Antibody Fv design against a DZANK-type domain-containing protein from Bacillales

Target, the DZANK-type domain-containing protein (possibly a single domain of it): MADKDELQTCVRCKYVAVKEDKYCIRCGAPLKNRCTKEKSLMHKGCYKVNKADAKFCADCGTETTFNQLGLI

Starting Fv, numbered sequentially along each chain: VH: QVQLQQPGADLVRPGVSVKLSCKASGYTFIFYVMNWVKQRPGQGLEWIGMIIYLAGITRLSQKFKDKATLTVDKSSSTAYMQLSSPTSEDSAVYYCARIEAGEELKVYWGQGTLVTVSA VL: DIVLTQSPASLTVSLGQRATISCRASKSVSTGDLTWLEWYQQKPGQPPKLLIYRASNLASGIPARFSGSGSRTDFTLTINPVEADDVATYYCQQLLQTPFTFGGGTKLEIK

Predicted structure:
Amino acid sequence: MADKDELQTCVRCKYVAVKEDKYCIRCGAPLKNRCTKEKSLMHKGCYKVNKADAKFCADCGTETTFNQLGLI
Amino acid sequence: QVQLQQPGADLVRPGVSVKLSCKASGYTFIFYVMNWVKQRPGQGLEWIGMIIYLAGITRLSQKFKDKATLTVDKSSSTAYMQLSSPTSEDSAVYYCARIEAGEELKVYWGQGTLVTVSA
Amino acid sequence: DIVLTQSPASLTVSLGQRATISCRASKSVSTGDLTWLEWYQQKPGQPPKLLIYRASNLASGIPARFSGSGSRTDFTLTINPVEADDVATYYCQQLLQTPFTFGGGTKLEIK
């Protein structure tokens, strides 16, 4: 088995996915807990990948994808 | 409870593309994958492909990569499968199956659409 | 593609007896401790119905006389005791990798 960057586990259904996948092919949930701060006329986007249990982005304090979608 | 509604039958002329619908009703999670499955009369189940609702990402079996196109219209809660250039080999029942995976697995099946490609 | 081979293709049992259906995968459908194999029941004119998920977990609303076992490549669906309502065709499906292939089916009949 390669290092841990070659595996990721879906927080919702526990399917073990390859690192290239951005969404779980079993349940459709996102696999990365990204910051939800989007690019706009007023702001540059963030998109930082945060720890799976983070409700808010470590860099900018904006809600994370997992928190926004109710996964945590 | 999710219910998936598919038209019962569709009579199709050879070579004329057809778009099959799968309309959801009831309360819905956003974390699901819509699968499409083919079954010829008296035959087994054949997986066509799937679409991730949230992302619109699709995966198709190689056999169907030039035959089927999967889409979702979120505003109408309807999934679609388009069959291009139908032949008699495409005559079958086509099921949509909505997979809501989590702690448990919940799978909701439509009743299927019988596609008949006329001679 | 992962090929799933079911055996037997059909079986006939008496009411109250045990039915055993085999599914063999051409490669392991397990990752670590988890196994990505599902069992379905299909009656004529109806869509399939989920019986077992992840090889051994009973789906909601399915009677306990259905059970699944196995890991990696060899899997078994057991029906014990068989009841009249169990006349159907049974399919295994793997969800390790796309295409999410089905087995060829096993038809169960009652004597």
């Amino acid at each position: 088995m390669a290092d841990k960057d070659e595996l990721q586990t879906c927080v919702r259904c526990k399917y073990v996915a390859v690192k290239e996948d951005k969404y779980c092919i079993r349940c459709g949930a996102p696999l990365k807990n990204r910051c939800t701060k989007e690019k706009s006329l007023m702001h540059k986007g963030c998109y930082k990948v945060n720890k799976a249990d983070a409700k808010f982005c470590a860099d900018c304090g904006t809600e994370t994808t997992f928190n926004q979608l109710g996964l945590i | 409870q999710v219910q998936l509604q598919q038209p019962g039958a569709d009579l199709v002329r050879p070579g004329v593309s057809v778009k099959l619908s799968c309309k959801a009703s009831g309360y819905t999670f956003i974390f699901y994958v819509m699968n499409w499955v083919k079954q010829r009369p008296g035959q087994g189940l054949e997986w066509i492909g799937m679409i991730i609702y949230l992302a619109g990402i699709t995966r198709l079996s190689q056999k169907f990569k030039d035959k089927a196109t999967l889409t979702v219209d979120k505003s109408s809660s309807t999934a679609y499968m388009q069959l291009s250039s139908p032949t008699s080999e495409d005559s079958a029942v086509y099921y949509c199956a909505r997979i809501e995976a989590g702690e448990e697995l919940k799978v909701y099946w439509g009743q299927g659409t019988l596609v008949t490609v006329s001679a | 593609d992962i090929v799933l081979t079911q055996s037997p293709a059909s079986l006939t049992v008496s009411l109250g007896q045990r039915a055993t259906i085999s599914c063999r995968a051409s490669k392991s459908v397990s990752t670590g401790d988890l196994t990505w194999l599902e069992w379905y029941q299909q009656k004529p004119g109806q869509p399939p119905k989920l019986l077992i998920y992840r090889a051994s977990n009973l789906a909601s609303g399915i009677p306990a006389r259905f059970s699944g076992s196995g890991s990696r490549t060899d899997f078994t669906l057991t029906i014990n005791p068989v009841e009249a309502d169990d006349v159907a065709t049974y399919y295994c499906q793997q969800l390790l990798q796309t295409p999410f292939t089905f087995g060829g089916g096993t038809k169960l009949e009652i004597k």

Binding was never measured; all structures and outcomes below were computed predictions.

1. Relative to the starting Fv, which served as the first reference, heavy-chain p.Gly102Ala + light-chain p.Leu34Phe was predicted to bind worse. Heavy-chain Gly102 had grazed target Arg12 and Cys13, and light-chain Leu34 had rested against target Lys14. Both edits added bulk, but the candidate could not be placed reliably on the target, so neither could be singled out. The reference stayed.

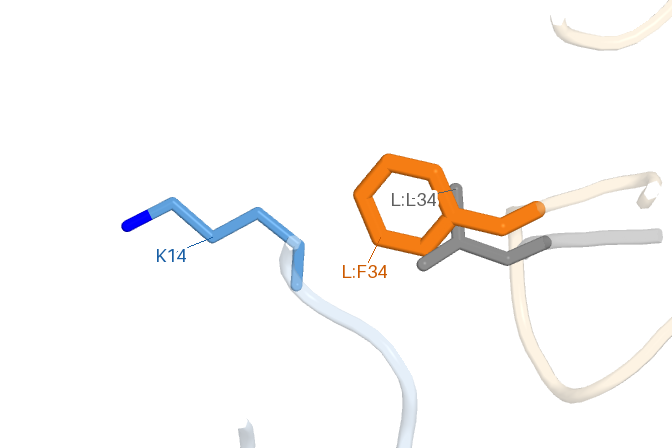
Light-chain p.Leu34Phe beside target Lys14, with the old side chain in gray, the new one in orange and the target in blue. In every panel, a dashed line is a polar contact in that particular model; only those that persist from model to model count as bonds in the text.

2. The complex formed by the target and the Fv bearing light-chain p.Thr31Gln + p.Gly32Leu was predicted to be far tighter than with the reference. In CDR-L1, Thr31 had lain against target Val16. The longer Gln31 kept that contact, reached target Tyr15 and hydrogen-bonded to the Val16 backbone, as suits an amide beside a strand. Light-chain Leu32, like the glycine before it, made no stable contact. Elsewhere, a close approach between the positive charges of light-chain Arg54 and target Arg26 disappeared. The edits were not tested separately, and both were carried forward in the new reference.

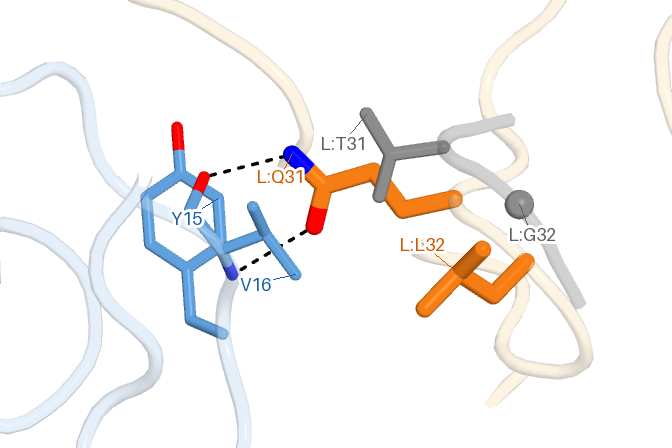
Light-chain p.Thr31Gln + p.Gly32Leu with target Tyr15 and Val16.

3. The predicted effect of heavy-chain p.Ile52Met + p.Ile57Leu + light-chain p.Leu95Ile + p.Phe100Met on binding was strongly negative. Both CDR-H2 isoleucines had pressed against target Tyr23, with Ile52 also meeting target Gly28. In CDR-L3, Phe100 had covered target Ile25, and Leu95 had skimmed target Tyr15 and Arg26. No dependable complex emerged. Every replacement was hydrophobic, which suggested that shape mattered at one or more of these sites.

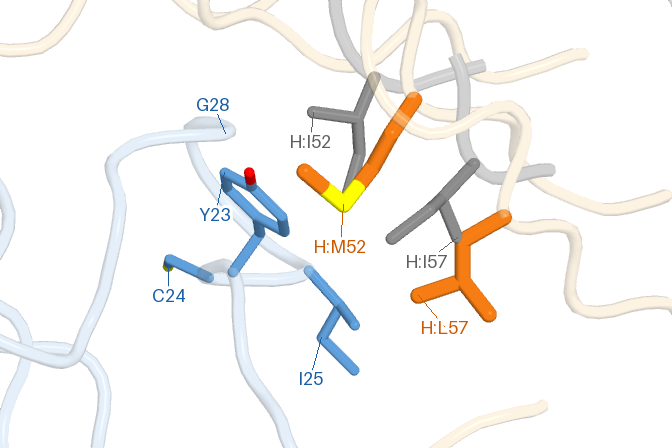
Heavy-chain p.Ile52Met + p.Ile57Leu with target Tyr23, Cys24, Ile25 and Gly28.

4. Heavy-chain p.Leu54Met + light-chain p.Arg54Leu made the Fv, as modelled, bind the target far worse than the reference. Heavy-chain Leu54 had belonged to the CDR-H2 cluster around target Tyr23, while light-chain Arg54 had only brushed target Arg26. The edits traded a branched side chain for a flexible one and removed a charge from CDR-L2. Without a trustworthy placement, the cause remained open.

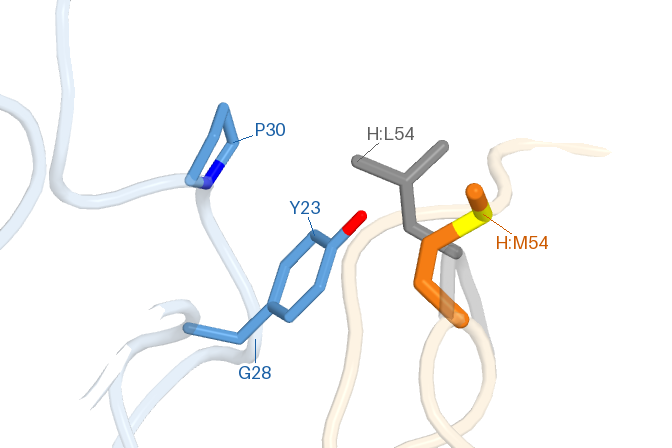
Heavy-chain p.Leu54Met with target Tyr23, Gly28 and Pro30.

5. The candidate with heavy-chain p.Phe31Glu + light-chain p.Thr98Asn was a large predicted regression from the reference. Heavy-chain Phe31 had sat against target Arg12, Ala29, Leu69 and Leu71, whereas light-chain Thr98 had hardly reached target Ile25. A carboxylate could in principle pair with the arginine but would probably suit the rest of that nonpolar patch poorly. This remained an inference, since the edits came together and the new contacts could not be resolved.

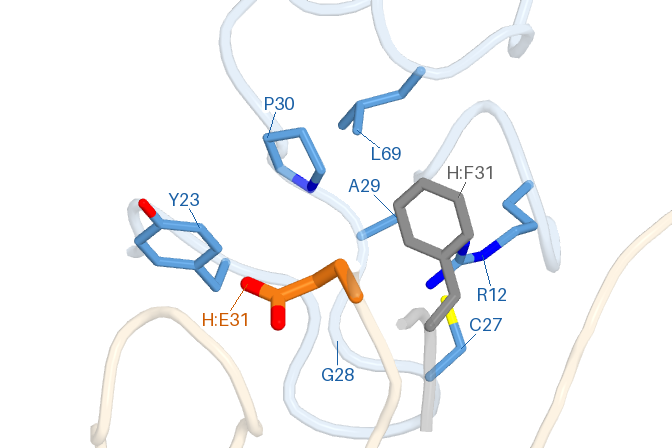
Heavy-chain p.Phe31Glu with target residues including Arg12, Ala29 and Leu69.

6. With light-chain p.Glu38Thr, predicted binding worsened sharply from the reference. Glu38 in CDR-L1 had formed a salt bridge with target Arg26, and the short, neutral threonine found no lasting partner. Light-chain Gln31 also lost its contact with target Tyr15 and its hydrogen bond to target Val16, and light-chain Trp36 left target Lys14. New contacts, including those from heavy-chain Val33 and the light-chain Leu95 backbone to target Arg26, did not compensate. The arginine appeared to need a countercharge.

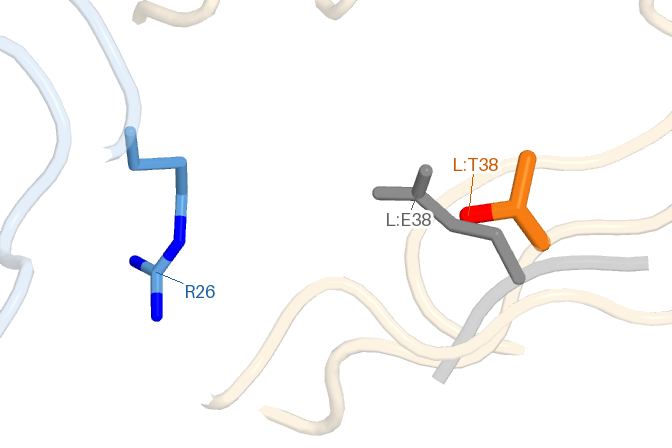
Light-chain p.Glu38Thr with target Arg26.

7. Relative to the reference, heavy-chain p.Leu105Arg + light-chain p.Leu95Ala was predicted to bind far worse. Both leucines, in CDR-H3 and CDR-L3 respectively, had lain at the fringe of target Arg26. An added positive charge might have repelled that residue, and alanine might have left a gap beside it, but the modelled complex was too uncertain to check either idea.

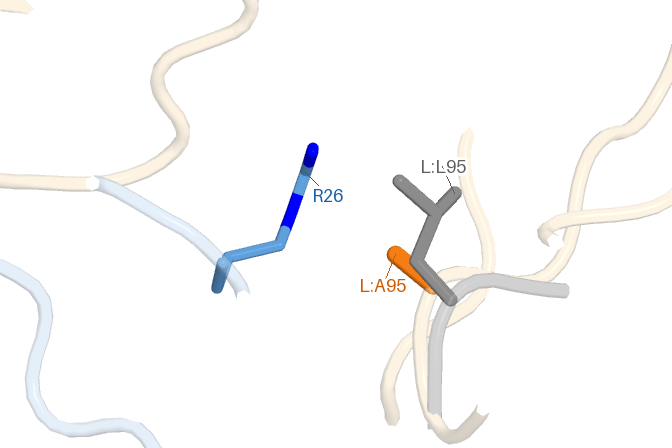
Light-chain p.Leu95Ala with target Arg26.

8. The complex formed by the target and the Fv bearing heavy-chain p.Phe31Leu was predicted to be tighter than with the reference. In CDR-H1, Leu31 stayed against target Arg12 and Leu71, gave up target Ala29 and Leu69, and gained a backbone hydrogen bond to Arg12. The smaller, still nonpolar side chain may have let the backbone settle nearer the arginine. This candidate became the reference.

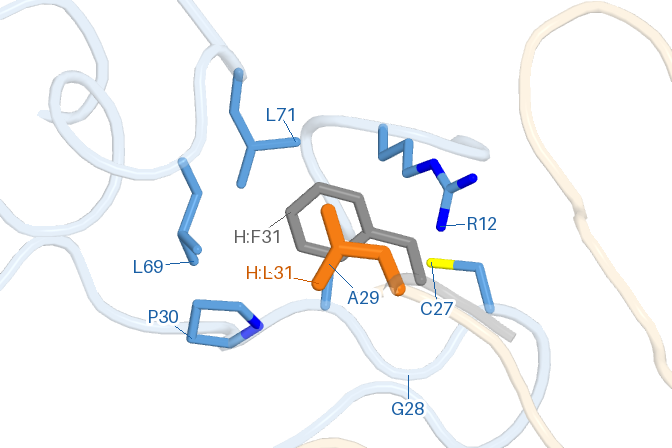
Heavy-chain p.Phe31Leu with target residues including Arg12, Ala29, Leu69 and Leu71.

9. The computed effect of heavy-chain p.Phe29Ile + p.Ala101Asp + p.Glu103Asp + light-chain p.Arg54Glu on binding was strongly negative. In CDR-H3, Asp101 retained the alanine's backbone hydrogen bond to target Arg12, but exchanged its packing against target Arg26 and Cys27 for a salt bridge with Arg26 and contact with target Cys13. Heavy-chain Ile29 lost the phenylalanine's contact with target Arg12, and heavy-chain Asp103 and light-chain Glu54 made no persistent contact where their predecessors had made marginal ones. A new salt bridge was evidently not enough to carry this combination.

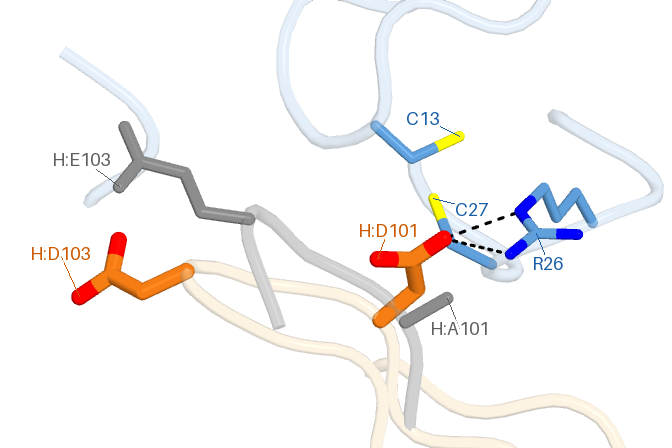
Heavy-chain p.Ala101Asp + p.Glu103Asp with target Cys13, Arg26 and Cys27.

10. Heavy-chain p.Gly102Asp made the Fv, as modelled, bind the target far worse than the reference. Like the glycine, the aspartate only grazed target Arg12 and Cys13, and it formed no salt bridge. Contacts shifted elsewhere: heavy-chain Phe29 and Leu31 lost their packing against target Arg12, and Leu31 moved from target Leu71 to Leu69. Heavy-chain Tyr32 and Glu100 picked up target Arg12 and Arg26, respectively. Glycine may have allowed a CDR-H3 shape that seated the neighbouring loop well.

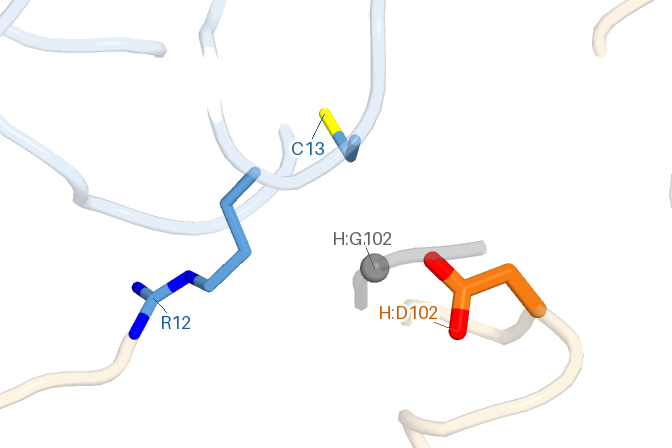
Heavy-chain p.Gly102Asp with target Arg12 and Cys13, the old Fv superimposed on the new pose.

11. The candidate with heavy-chain p.Ile52Met + p.Ala55Gly + p.Gly102Phe + light-chain p.Leu96Ile was a large predicted regression from the reference. Heavy-chain Met52 still met target Tyr23 and Gly28, and light-chain Ile96 preserved the backbone hydrogen bond to target Tyr15. Heavy-chain Gly55, lacking the methyl group, nearly lost target Tyr23. Heavy-chain Phe102 gained contact with target Cys13 and Lys14, but heavy-chain Phe29 and Leu31 lost the same packing as in candidate 10. That fitted a need for glycine at heavy-chain position 102, although the other edits may have contributed.

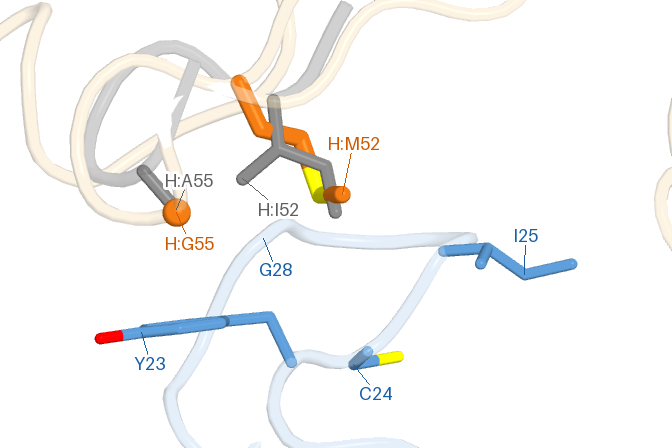
Heavy-chain p.Ile52Met + p.Ala55Gly with target Tyr23, Cys24, Ile25 and Gly28.

12. With heavy-chain p.Tyr53Pro + p.Leu105Thr, predicted binding worsened from the reference. Before and after, heavy-chain position 53 had no stable target contact and position 105 only skirted target Arg26, so local contacts did not explain the result. Farther away, heavy-chain Phe29 and Leu31 again lost their packing against target Arg12, while heavy-chain Val33 gained a backbone hydrogen bond to target Cys27. An indirect effect through loop shape was plausible.

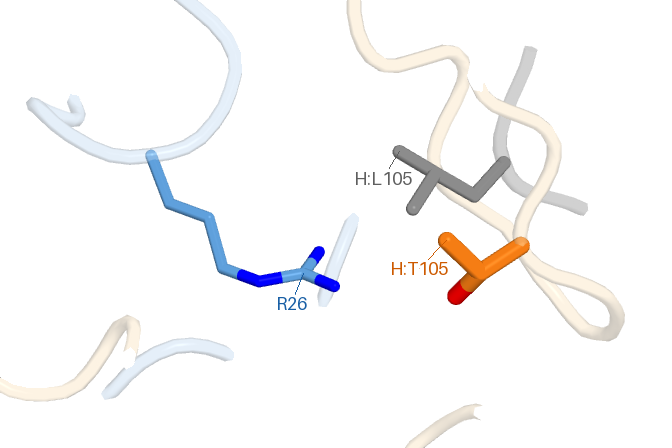
Heavy-chain p.Leu105Thr with target Arg26.

13. Relative to the reference, light-chain p.Trp36Phe was predicted to bind far worse. Trp36 in CDR-L1 had spanned target Lys14, Tyr15 and Arg26, linking the strand to the arginine's loop. With phenylalanine, no reliable binding arrangement was found. The broad indole ring is a good partner for both cationic and aromatic side chains, and a smaller ring probably could not cover the same surface.

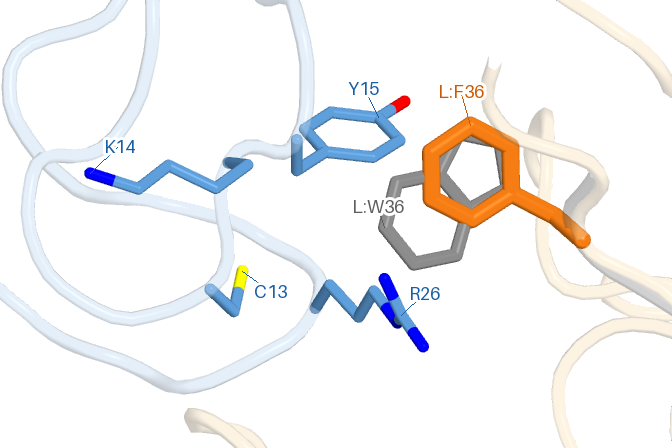
Light-chain p.Trp36Phe with target Cys13, Lys14, Tyr15 and Arg26.

14. The complex formed by the target and the Fv bearing heavy-chain p.Phe29Ser + p.Tyr53Pro + p.Leu105Thr + light-chain p.Phe100Asp was predicted to be tighter than with the reference. In CDR-L3, Asp100 replaced the phenylalanine's contact with target Ile25 by a salt bridge to target Arg26. That arginine gained a hydrogen bond with the light-chain Leu95 backbone, but lost its bridge to light-chain Glu38 and its contact with heavy-chain Ala101. Light-chain Trp36 also left target Lys14. Heavy-chain Ser29 scarcely reached target Arg12, and heavy-chain Pro53 and Thr105 held no contact. Since the latter pair had fared worse in candidate 12, the gain presumably depended on the serine, the aspartate or both. All four edits entered the new reference.

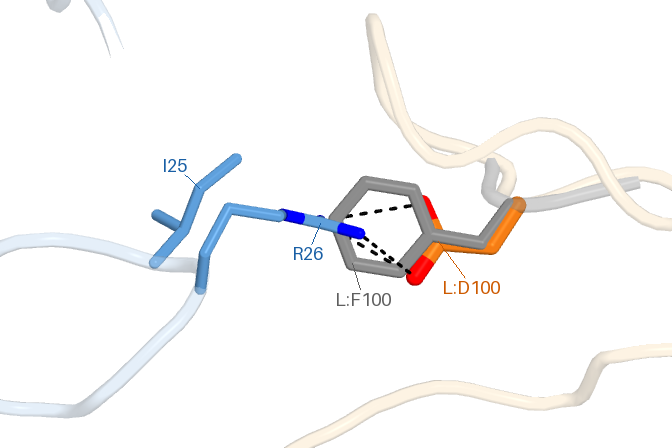
Light-chain p.Phe100Asp with target Ile25 and Arg26.

15. The predicted effect of heavy-chain p.Leu31Asn + p.Val33Tyr + p.Ala55Tyr + p.Arg59His on binding was strongly negative. In the reference, heavy-chain Leu31 had by now engaged target Arg12, Ala29, Leu69 and Leu71. Heavy-chain Val33 had met target Cys27, heavy-chain Ala55 had met target Tyr23, and heavy-chain Arg59 had formed a salt bridge with target Asp21. The candidate gave no credible complex. Added polarity on a largely nonpolar patch, crowding by the tyrosines and loss of the charge pair were all possible causes.

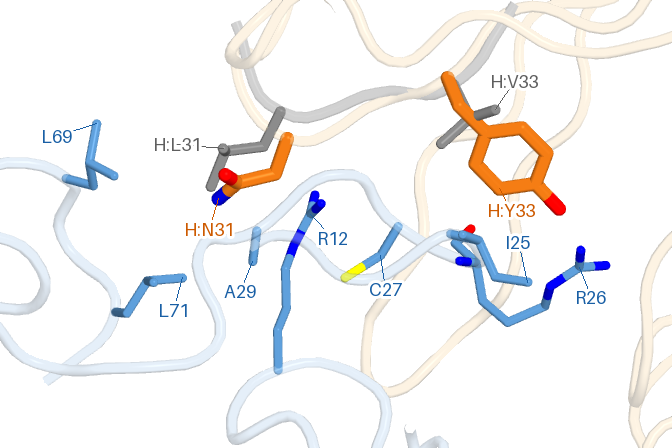
Heavy-chain p.Leu31Asn + p.Val33Tyr superimposed on the earlier design's pose, with target residues including Arg12, Cys27, Leu69 and Leu71.

16. Heavy-chain p.Ile52Gly + p.Ala55Gln + light-chain p.Leu32Val + p.Asp100Ser made the Fv, as modelled, bind the target far worse than the reference. The heavy-chain edits replaced nonpolar residues that had flanked target Tyr23. Light-chain Leu32 had only brushed target Val16, but light-chain Asp100 had supplied the countercharge to target Arg26. The Fv could not be positioned with confidence, so the loss could not be apportioned among the edits.

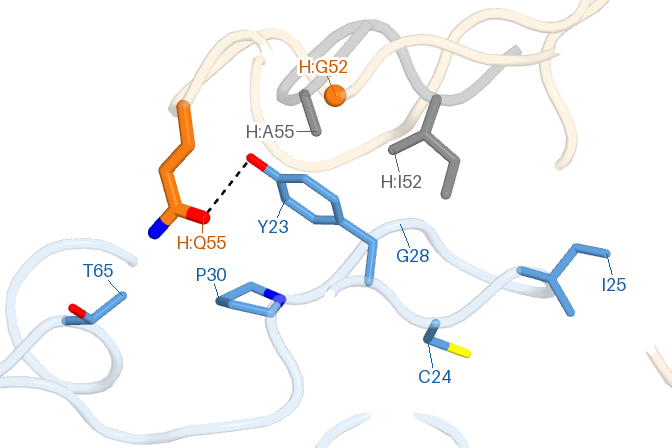
Heavy-chain p.Ile52Gly + p.Ala55Gln with target residues including Tyr23, Ile25 and Gly28.

The best design overall was candidate 14, carrying heavy-chain p.Phe29Ser + p.Phe31Leu + p.Tyr53Pro + p.Leu105Thr and light-chain p.Thr31Gln + p.Gly32Leu + p.Phe100Asp. It was predicted to bind far better than the starting Fv, and its interface was modelled with moderate confidence.

Final Fv: VH: QVQLQQPGADLVRPGVSVKLSCKASGYTSILYVMNWVKQRPGQGLEWIGMIIPLAGITRLSQKFKDKATLTVDKSSSTAYMQLSSPTSEDSAVYYCARIEAGEETKVYWGQGTLVTVSA VL: DIVLTQSPASLTVSLGQRATISCRASKSVSQLDLTWLEWYQQKPGQPPKLLIYRASNLASGIPARFSGSGSRTDFTLTINPVEADDVATYYCQQLLQTPDTFGGGTKLEIK

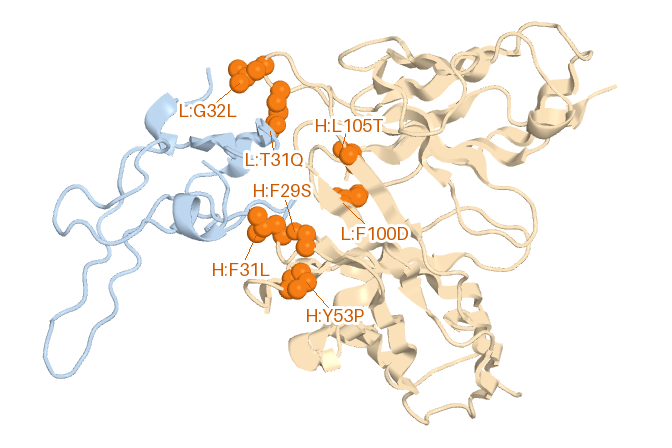
The whole final complex, with the target in pale blue, the Fv in pale orange and side chains that differ from the start as orange spheres.

At target Arg26, the predictions favored an acidic light-chain partner, first Glu38 and later Asp100, together with the large ring of light-chain Trp36. Along the target strand from Lys14 to Val16, the favored designs combined packing by light-chain Leu34 with hydrogen bonds from the light-chain Gln31 side chain and Leu96 backbone. At the patch formed by target Arg12, Ala29, Leu69 and Leu71, leucine was preferred to phenylalanine at heavy-chain position 31. The favored designs also kept nonpolar heavy-chain Ile52, Leu54, Ala55 and Ile57 around target Tyr23, heavy-chain Met50 on target Ile25, compact heavy-chain Val33 and Ala101 on target Cys27, and positive heavy-chain Arg59 opposite target Asp21.

The clearest things to avoid, each predicted from a single edit, were leaving target Arg26 without a countercharge, shrinking light-chain Trp36 and putting aspartate in place of heavy-chain Gly102. Combined edits gave weaker evidence against other replacements of that glycine, polar residues at heavy-chain position 31, added positive charge near target Arg26 and any reshaping of the nonpolar cluster around target Tyr23.